# Shaping a minibinder against a peroxiredoxin

The target is a thioredoxin-dependent peroxiredoxin from Bacillales, an enzyme that reduces peroxides. Its site combines an exposed strand edge, the loop that follows it and the C-terminal helix.

Target sequence: MTTLSVNDQIPNFSLPSANGEQFSYEAHKEKHKAWHLIIFFRGAWCPVCVQELKDLEENISYFESKNVHFVTISTDELANLENLVKENNLSFPVLADENLEALKSFGVFYHGEDAPYEDHGTHGEPAYFLVDEEGKLLYQQKQTSPFGRPTTTELRKIVQYIGKNLK

Starting binder, 86 residues: HDDDADPITYGNEISFIDANGNLVEITVILFRHRYYYSFDLDQFADSPEAYEVARRFVEAGGRATDDEMEALMQRLLAILLNRLIN

Folding the sequences together gives this model.
Amino acid sequence: MTTLSVNDQIPNFSLPSANGEQFSYEAHKEKHKAWHLIIFFRGAWCPVCVQELKDLEENISYFESKNVHFVTISTDELANLENLVKENNLSFPVLADENLEALKSFGVFYHGEDAPYEDHGTHGEPAYFLVDEEGKLLYQQKQTSPFGRPTTTELRKIVQYIGKNLK
Amino acid sequence: HDDDADPITYGNEISFIDANGNLVEITVILFRHRYYYSFDLDQFADSPEAYEVARRFVEAGGRATDDEMEALMQRLLAILLNRLIN
């Protein structure tokens, strides 16, 4: 499987969004000329993931002040993600990767039948990718379990630190 | 197998470029209550705080709880950022 390294160009992806539109990363990147923080989460059924997305929304002004946009991705069903967005008033993209296409291209860990006592079907584990205006990977964190997520405060510090280094 | 608890495998892989242009890669895997990691304690030799947290992380093998594992991972990330900022 292809694994991303820092300074690699991330793969393109095009996924349905919980806002009812199709999200194309390549088109979005060309339009917005910003850094993106691309976050894979387990699913709408995961309370810690829901709280993580709520924390991102609470901090969105900070990331906007640094010209960083969120893009969040889960293999959960689009309908579940639509409800997640509505129930929590999320304003950033929440994308459905039901066929694991983006997940696999980014090398994100996922469970199939290797964890049969987790009755949530096939799903990914948390992963975080910070990319520049051109789609170049600046920071990544990939997990094989739900433990050890960076907090939103830590993601703010990562953005600040890497932004300073590129001056 | 019939033991009380098969170990849960946890992994965390972190990478970025530091202020000096060097690639930083941290890989931590907990498997069967043992930690496997890619950092060297000497990387933290110039920071007593970072060294202590990294040393405690190395010594936690076989005794880590889920809460302790999360705290150590988060503390290592926070210290890494703080070290690189200063």

The binder's first strand pairs with the target's backbone at Q140, K142 and T144. To one side lies the target loop carrying F147, and to the other the target helix carrying I158 and Y161. All structures here are computer models, and the binding effects are predictions from scoring them, not measurements. Each design is made from, and compared with, the baseline: the best design so far.

## 1. S15Y + D18E + L84Y

Q: Binder S15 hydrogen-bonds to target Q140 through both backbone and side chain. Binder D18 grazes target Y161 and N165, and binder L84 grazes the same tyrosine. What happens when all three grow?

A: The design scores far below the baseline and is dropped. It cannot be placed reliably on the target, so its contacts are unknown. Tyrosine may crowd the paired strands, but any of the changes could be responsible.

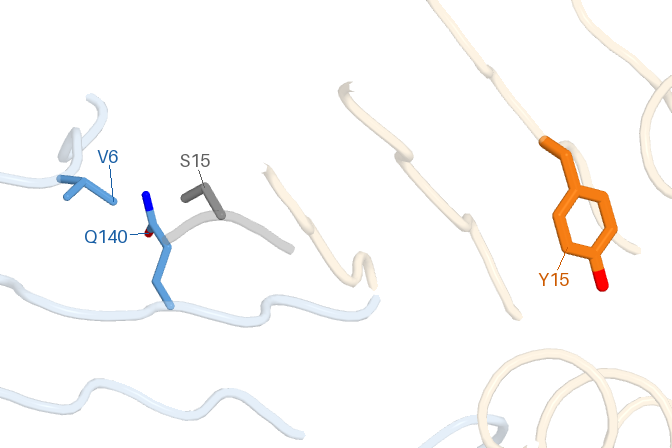
S15Y laid onto the baseline pose near target V6 and Q140, with the old side chain gray, the new one orange and target residues blue. The close-ups each come from a single predicted structure, whose polar contacts are dashed; the discussion ignores those that don't recur across predictions.

## 2. Y10V

Q: Y10, in the binder's first strand, rests against target S145 and F147. How does valine compare?

A: Valine is predicted to diminish binding, and the baseline stays. The modelled placement is uncertain, but a short, branched side chain probably cannot cover the loop as a ring does.

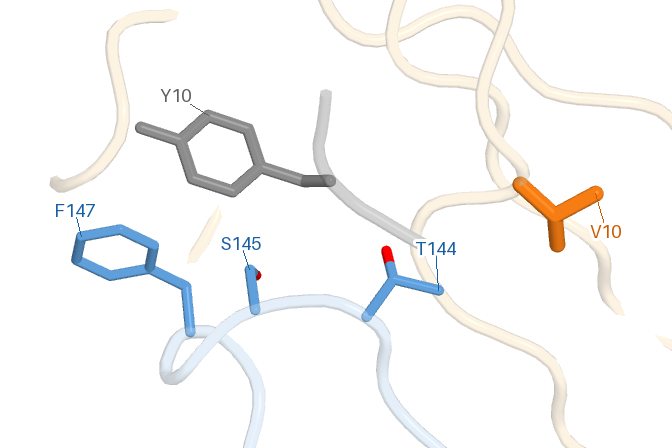
Y10V laid onto the baseline pose, with target T144, S145 and F147.

## 3. F16Y

Q: F16, in the same binder strand, lies against target Y139 and Y161. What does adding a hydroxyl do?

A: This design scores far above the baseline and replaces it. Y16 keeps both aromatic partners and also reaches target I162. Elsewhere, binder Y37 and M69 meet target F147, and binder E70 hydrogen-bonds to the backbone of target G148. The gain may therefore reflect a better seating of the whole binder.

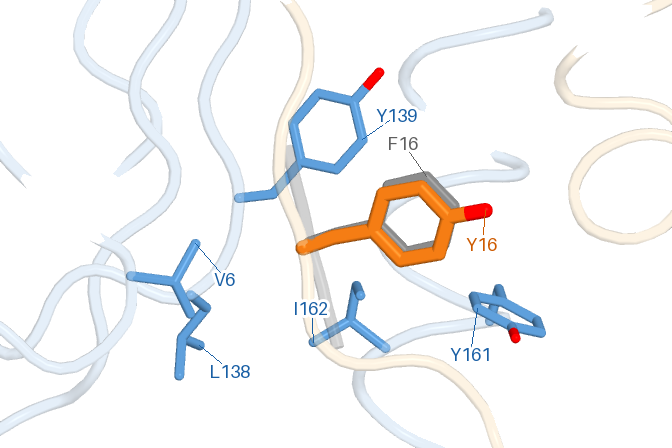
F16Y with target V6, L138, Y139, Y161 and I162.

## 4. Y35D + E70F + I85Y

Q: Binder loop residue Y35 has no steady partner. In the binder's second helix, E70 touches target F147, hydrogen-bonds to the G148 backbone and forms a salt bridge with R149, while binder I85 touches target K157. What follows from changing all three?

A: Together they are predicted to boost binding, and all join Y16 in the baseline. F70 trades its polar bonds for a nonpolar patch of target V48, P146 and F147. Y85 lies along target E154, K157 and I158. Both rings plausibly bury more surface, though no change can be credited alone.

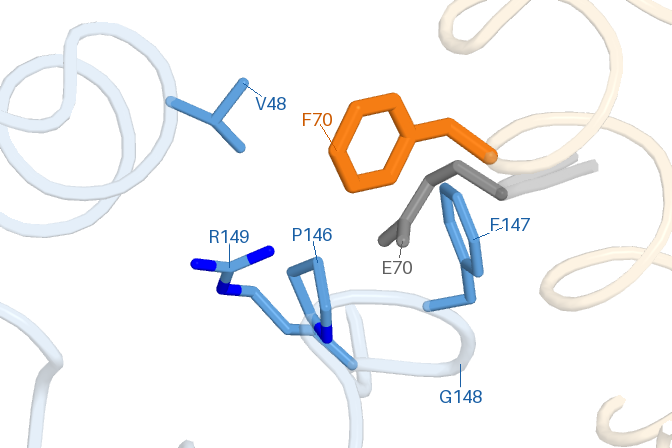
E70F with target V48, P146, F147, G148 and R149.

## 5. Q74R

Q: Q74, in the binder's second helix, touches target T151. Does a positive charge matter here?

A: Predicted binding is about the same, so Q74 stays. Arginine also touches T151 and gains no salt bridge to nearby target E154, which may explain the tie.

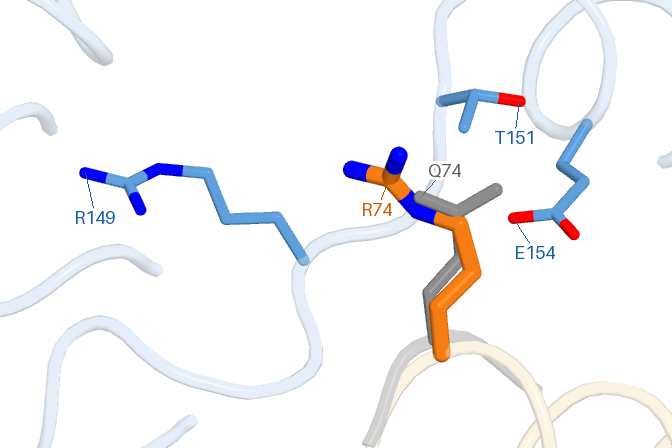
Q74R with target R149, T151 and E154.

## 6. D18N + A78V + R83E

Q: Binder D18 only brushes target Y161 and N165. From the binder's second helix, A78 brushes target E154 and R83 brushes target Y161. What does altering this rim do?

A: The design scores about level with the baseline and is not kept. E83 now leans on target Y161, binder D66 meets target F147, and binder Q74 swaps target T151 for a hydrogen bond to E154. These shifts seem to be minor or to cancel.

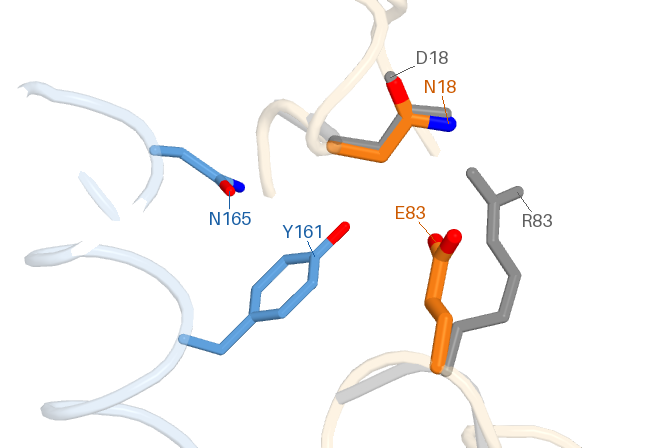
D18N + R83E with target Y161 and N165.

## 7. Y16F + F70E + L84H

Q: Binder Y16 touches target Y139, Y161 and I162; binder F70 covers target V48, P146 and F147; binder L84 meets target I158 and Y161. What if the first two revert and the third becomes histidine?

A: There is little predicted difference, and the baseline stands. F16 loses target I162, E70 recovers its polar bonds to target G148 and R149, and the H84 backbone hydrogen-bonds to target Y161. Those bonds may offset lost packing, and the value of Y16 may depend on the surrounding sequence.

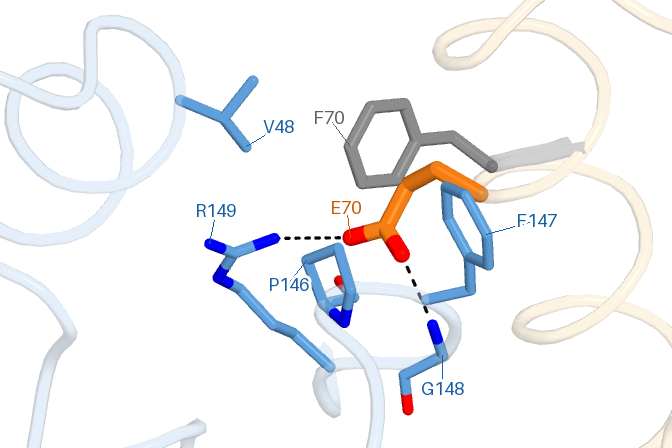
F70E with target V48, P146, F147, G148 and R149.

## 8. H33S

Q: H33 sits in a binder loop without lasting target contact. How does the smaller serine fare?

A: It scores about even, so H33 remains. Serine skims target Y117, to which the backbone of binder R34 now hydrogen-bonds. An exposed bond like this may offer little over bonding to water.

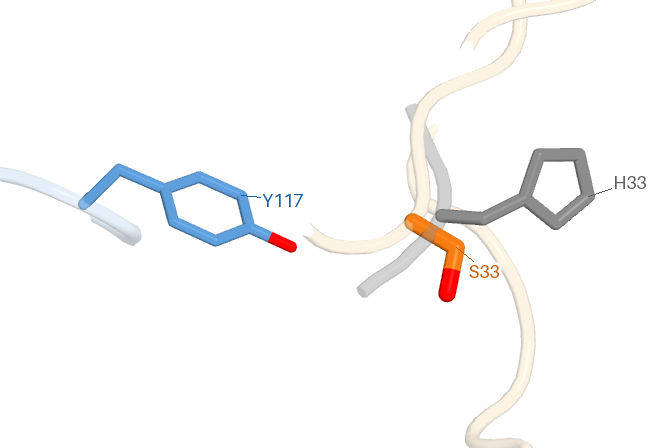
H33S with target Y117.

## 9. M73I

Q: M73, in the binder's second helix, presses against target F147. What does a branched side chain do there?

A: The design scores below the baseline and is set aside. I73 touches target F147 and G148, and other binder residues gain contacts with that loop. However, binder L84 loses target I158, and binder Y85 loses target E154. The stiffer isoleucine may tilt the helix and loosen its far end.

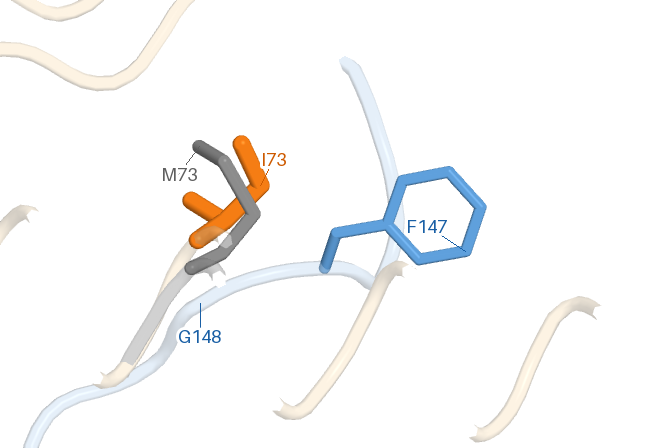
M73I with target F147 and G148.

## 10. I8N + I14L + H33R

Q: In the binder's first strand, I8 touches target P116 and I14 touches target Y139 and Q141. Binder H33 has no steady partner. How does this combination compare?

A: It is predicted to diminish binding and is not carried forward. N8 leaves the proline, L14 keeps the same partners, and R33 finds none. Binder N12 also loses its hydrogen bond to target Q143, and binder Y85 loses target E154 and I158. Lost nonpolar contact at position 8 is one plausible cause.

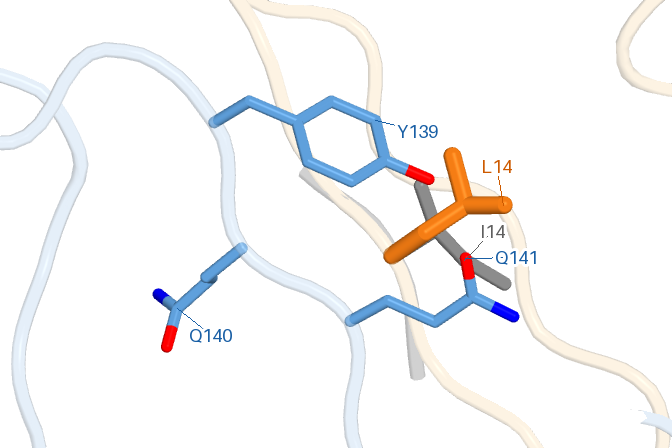
I14L with target Y139, Q140 and Q141.

## 11. E13N + D18S + A78F

Q: Binder E13 pairs backbone to backbone with target K142. Binder D18 lightly touches target Y161 and N165, as binder A78 does target E154. What comes of two shorter side chains and a larger one?

A: The score falls far below the baseline, which is retained. No dependable complex emerges, so contacts cannot explain the drop. Asparagine might weaken the strand, or phenylalanine might crowd the target helix.

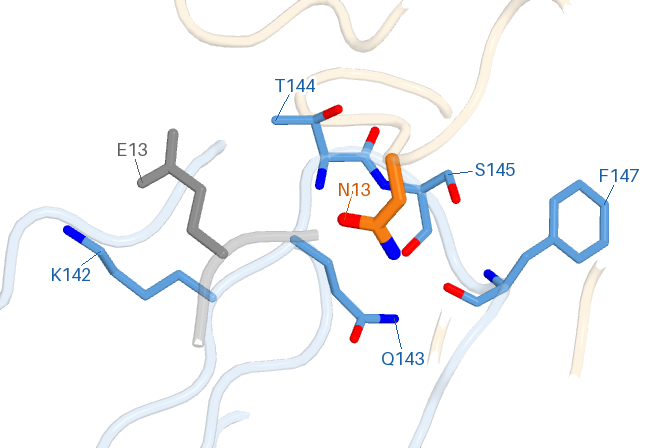
E13N laid onto the baseline pose, with target K142, Q143, T144, S145 and F147.

## 12. Y10E + R32W + Y85P

Q: Binder Y10 contacts target S145 and F147, and R32, in the binder's second strand, contacts target Y117. Binder Y85 spans target E154, K157 and I158. What does replacing them do?

A: These changes are predicted to diminish binding greatly, and none is kept. E10 retains only target S145, W32 has no steady partner, and P85 touches target Y161 instead of the tyrosine's partners. Packing is lost on both sides of the site, and proline may also disturb the end of the binder helix.

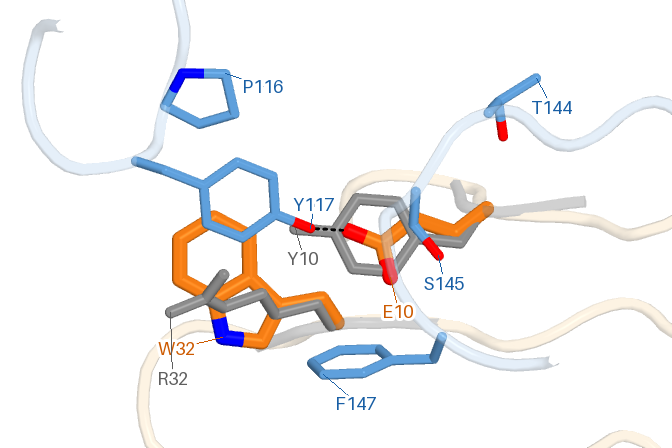
Y10E + R32W with target P116, Y117, T144, S145 and F147.

## 13. E13M

Q: Binder E13 holds target K142 through the backbone. What if its side chain becomes methionine?

A: The score hardly moves, and E13 stays. Methionine preserves the pairing and also lies against K142, which suggests that the backbone does most of the work here.

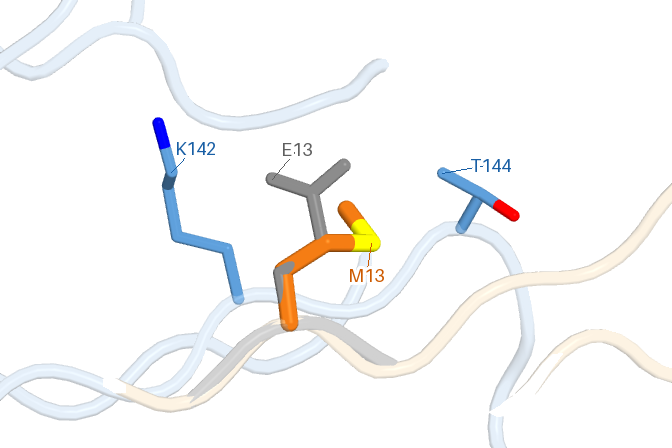
E13M with target K142 and T144.

## 14. N12E + E13I + Y85M

Q: Binder N12 hydrogen-bonds to target Q143 and the F147 backbone. Binder E13 pairs with target K142, and binder Y85 covers target E154, K157 and I158. How do these replacements fare?

A: They score below the baseline and are discarded. E12 still touches target Q143 but loses the hydrogen bonds, while I13 keeps the strand pairing. M85 shifts to target Y139, I158 and Y161. Glutamate's lack of an amide donor and the missing ring at 85 could both contribute.

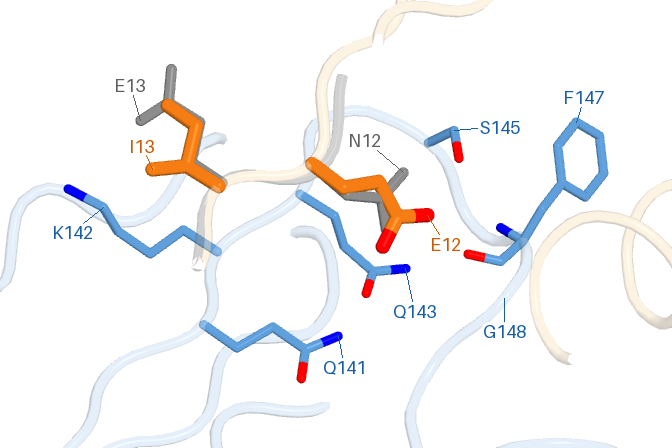
N12E + E13I with target Q141, K142, Q143, S145, F147 and G148.

## 15. E13L

Q: Binder E13 is a charged residue whose backbone pairs with target K142. Does leucine make a difference?

A: Predicted binding is essentially unchanged, as is the baseline. The backbone bond persists, so the negative charge appears dispensable.

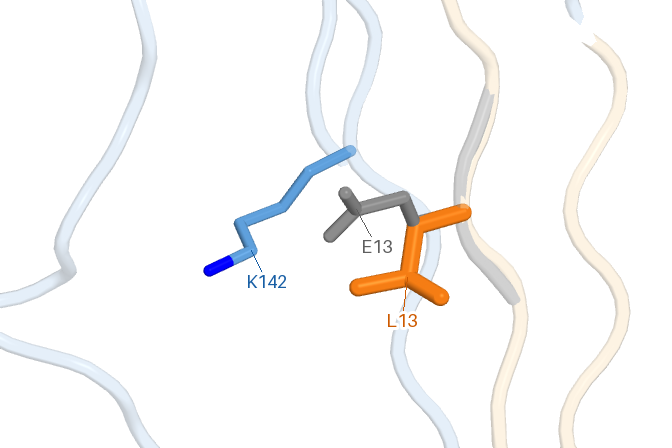
E13L with target K142.

## 16. A19I

Q: A19, in a binder loop, hydrogen-bonds through its backbone to target Y161. What does extra bulk do?

A: The design roughly ties with the baseline and is not adopted. I19 keeps the bond and touches target N165, which also bonds to the backbone of binder I17. These additions may be too exposed to count for much.

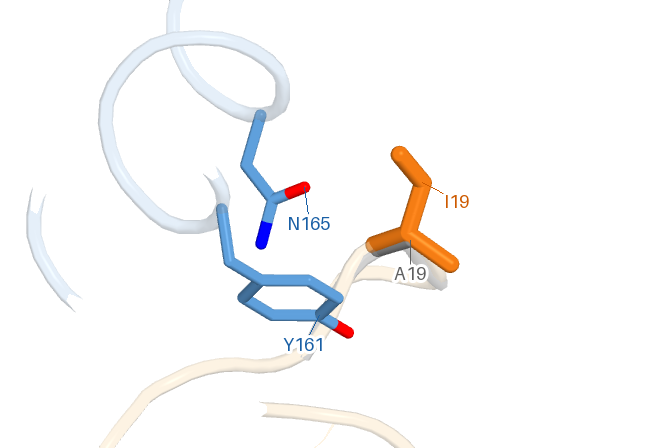
A19I with target Y161 and N165.

## 17. N12T + M69F + Y85K

Q: Binder N12 bonds to target Q143 and the F147 backbone. In the binder's second helix, M69 touches target F147 and Y85 touches target E154, K157 and I158. What is the combined effect of changing them?

A: The changes are predicted to diminish binding, so the baseline holds. T12 touches target Q141 and Q143 without the hydrogen bonds. F69 stays on target F147, but binder Y10 leaves it. K85 brings a positive charge close to target K157, so repulsion may add to the lost contacts.

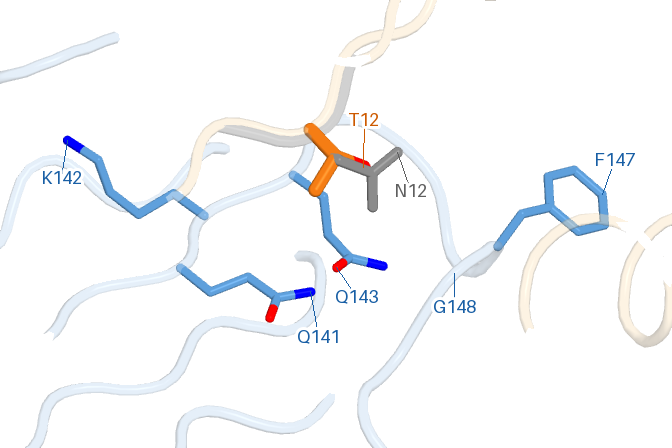
N12T with target Q141, K142, Q143, F147 and G148.

## 18. Y37D

Q: Y37, in a binder loop, sits against target F147. How does aspartate compare?

A: It scores far below the baseline, and Y37 stays. D37 makes no lasting contact, binder F70 loses target P146, and binder Q74 moves from target T151 to G148 and R149. A short, charged side chain probably cannot complete the nonpolar cluster around F147.

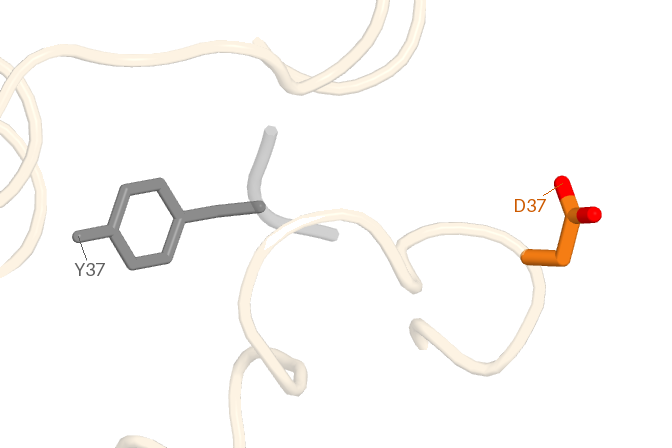
Y37D, with the baseline binder laid onto the new pose and no target residue near enough to draw.

## What this target wants

The best design overall is design 4, which carries F16Y + Y35D + E70F + I85Y. It scores far above the start and has a confidently modelled interface.

Final sequence: HDDDADPITYGNEISYIDANGNLVEITVILFRHRDYYSFDLDQFADSPEAYEVARRFVEAGGRATDDEMFALMQRLLAILLNRLYN

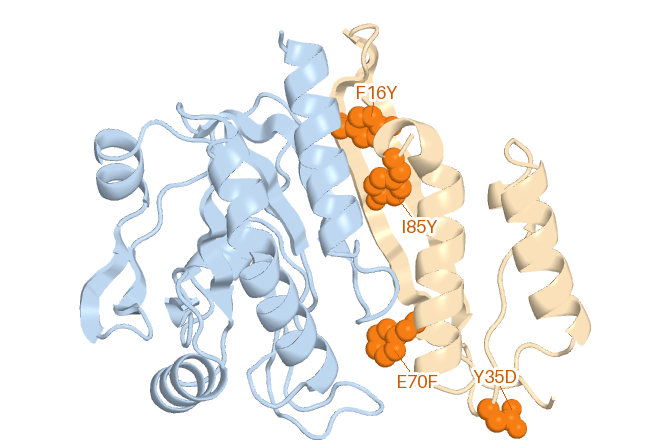
The whole final complex, with the target pale blue, the binder pale orange and side chains that differ from the start as orange spheres.

The predictions favor a binder strand paired with the target's edge through G11, E13 and S15. Position 13 accepts methionine or leucine, whereas position 12 seems to suit asparagine's hydrogen-bonding amide, although it was only changed in combination.

Around target F147, they favor aromatic and flexible nonpolar side chains: binder Y10, Y37, M69, F70 and M73. Single changes support Y10, M73 and especially Y37. The case for F70 is less certain, since a design with glutamate there scores about level.

At the target helix, they favor tyrosines at binder positions 16 and 85. Y16 gives a large predicted gain alone, though one combination does about as well without it. Every design that replaces Y85 scores lower, always alongside other changes.

The predictions argue against valine at binder position 10, aspartate at 37 and isoleucine at 73, and more tentatively against proline or lysine at 85. Extra contacts at the rim, as at positions 19 and 33, bring no clear predicted gain.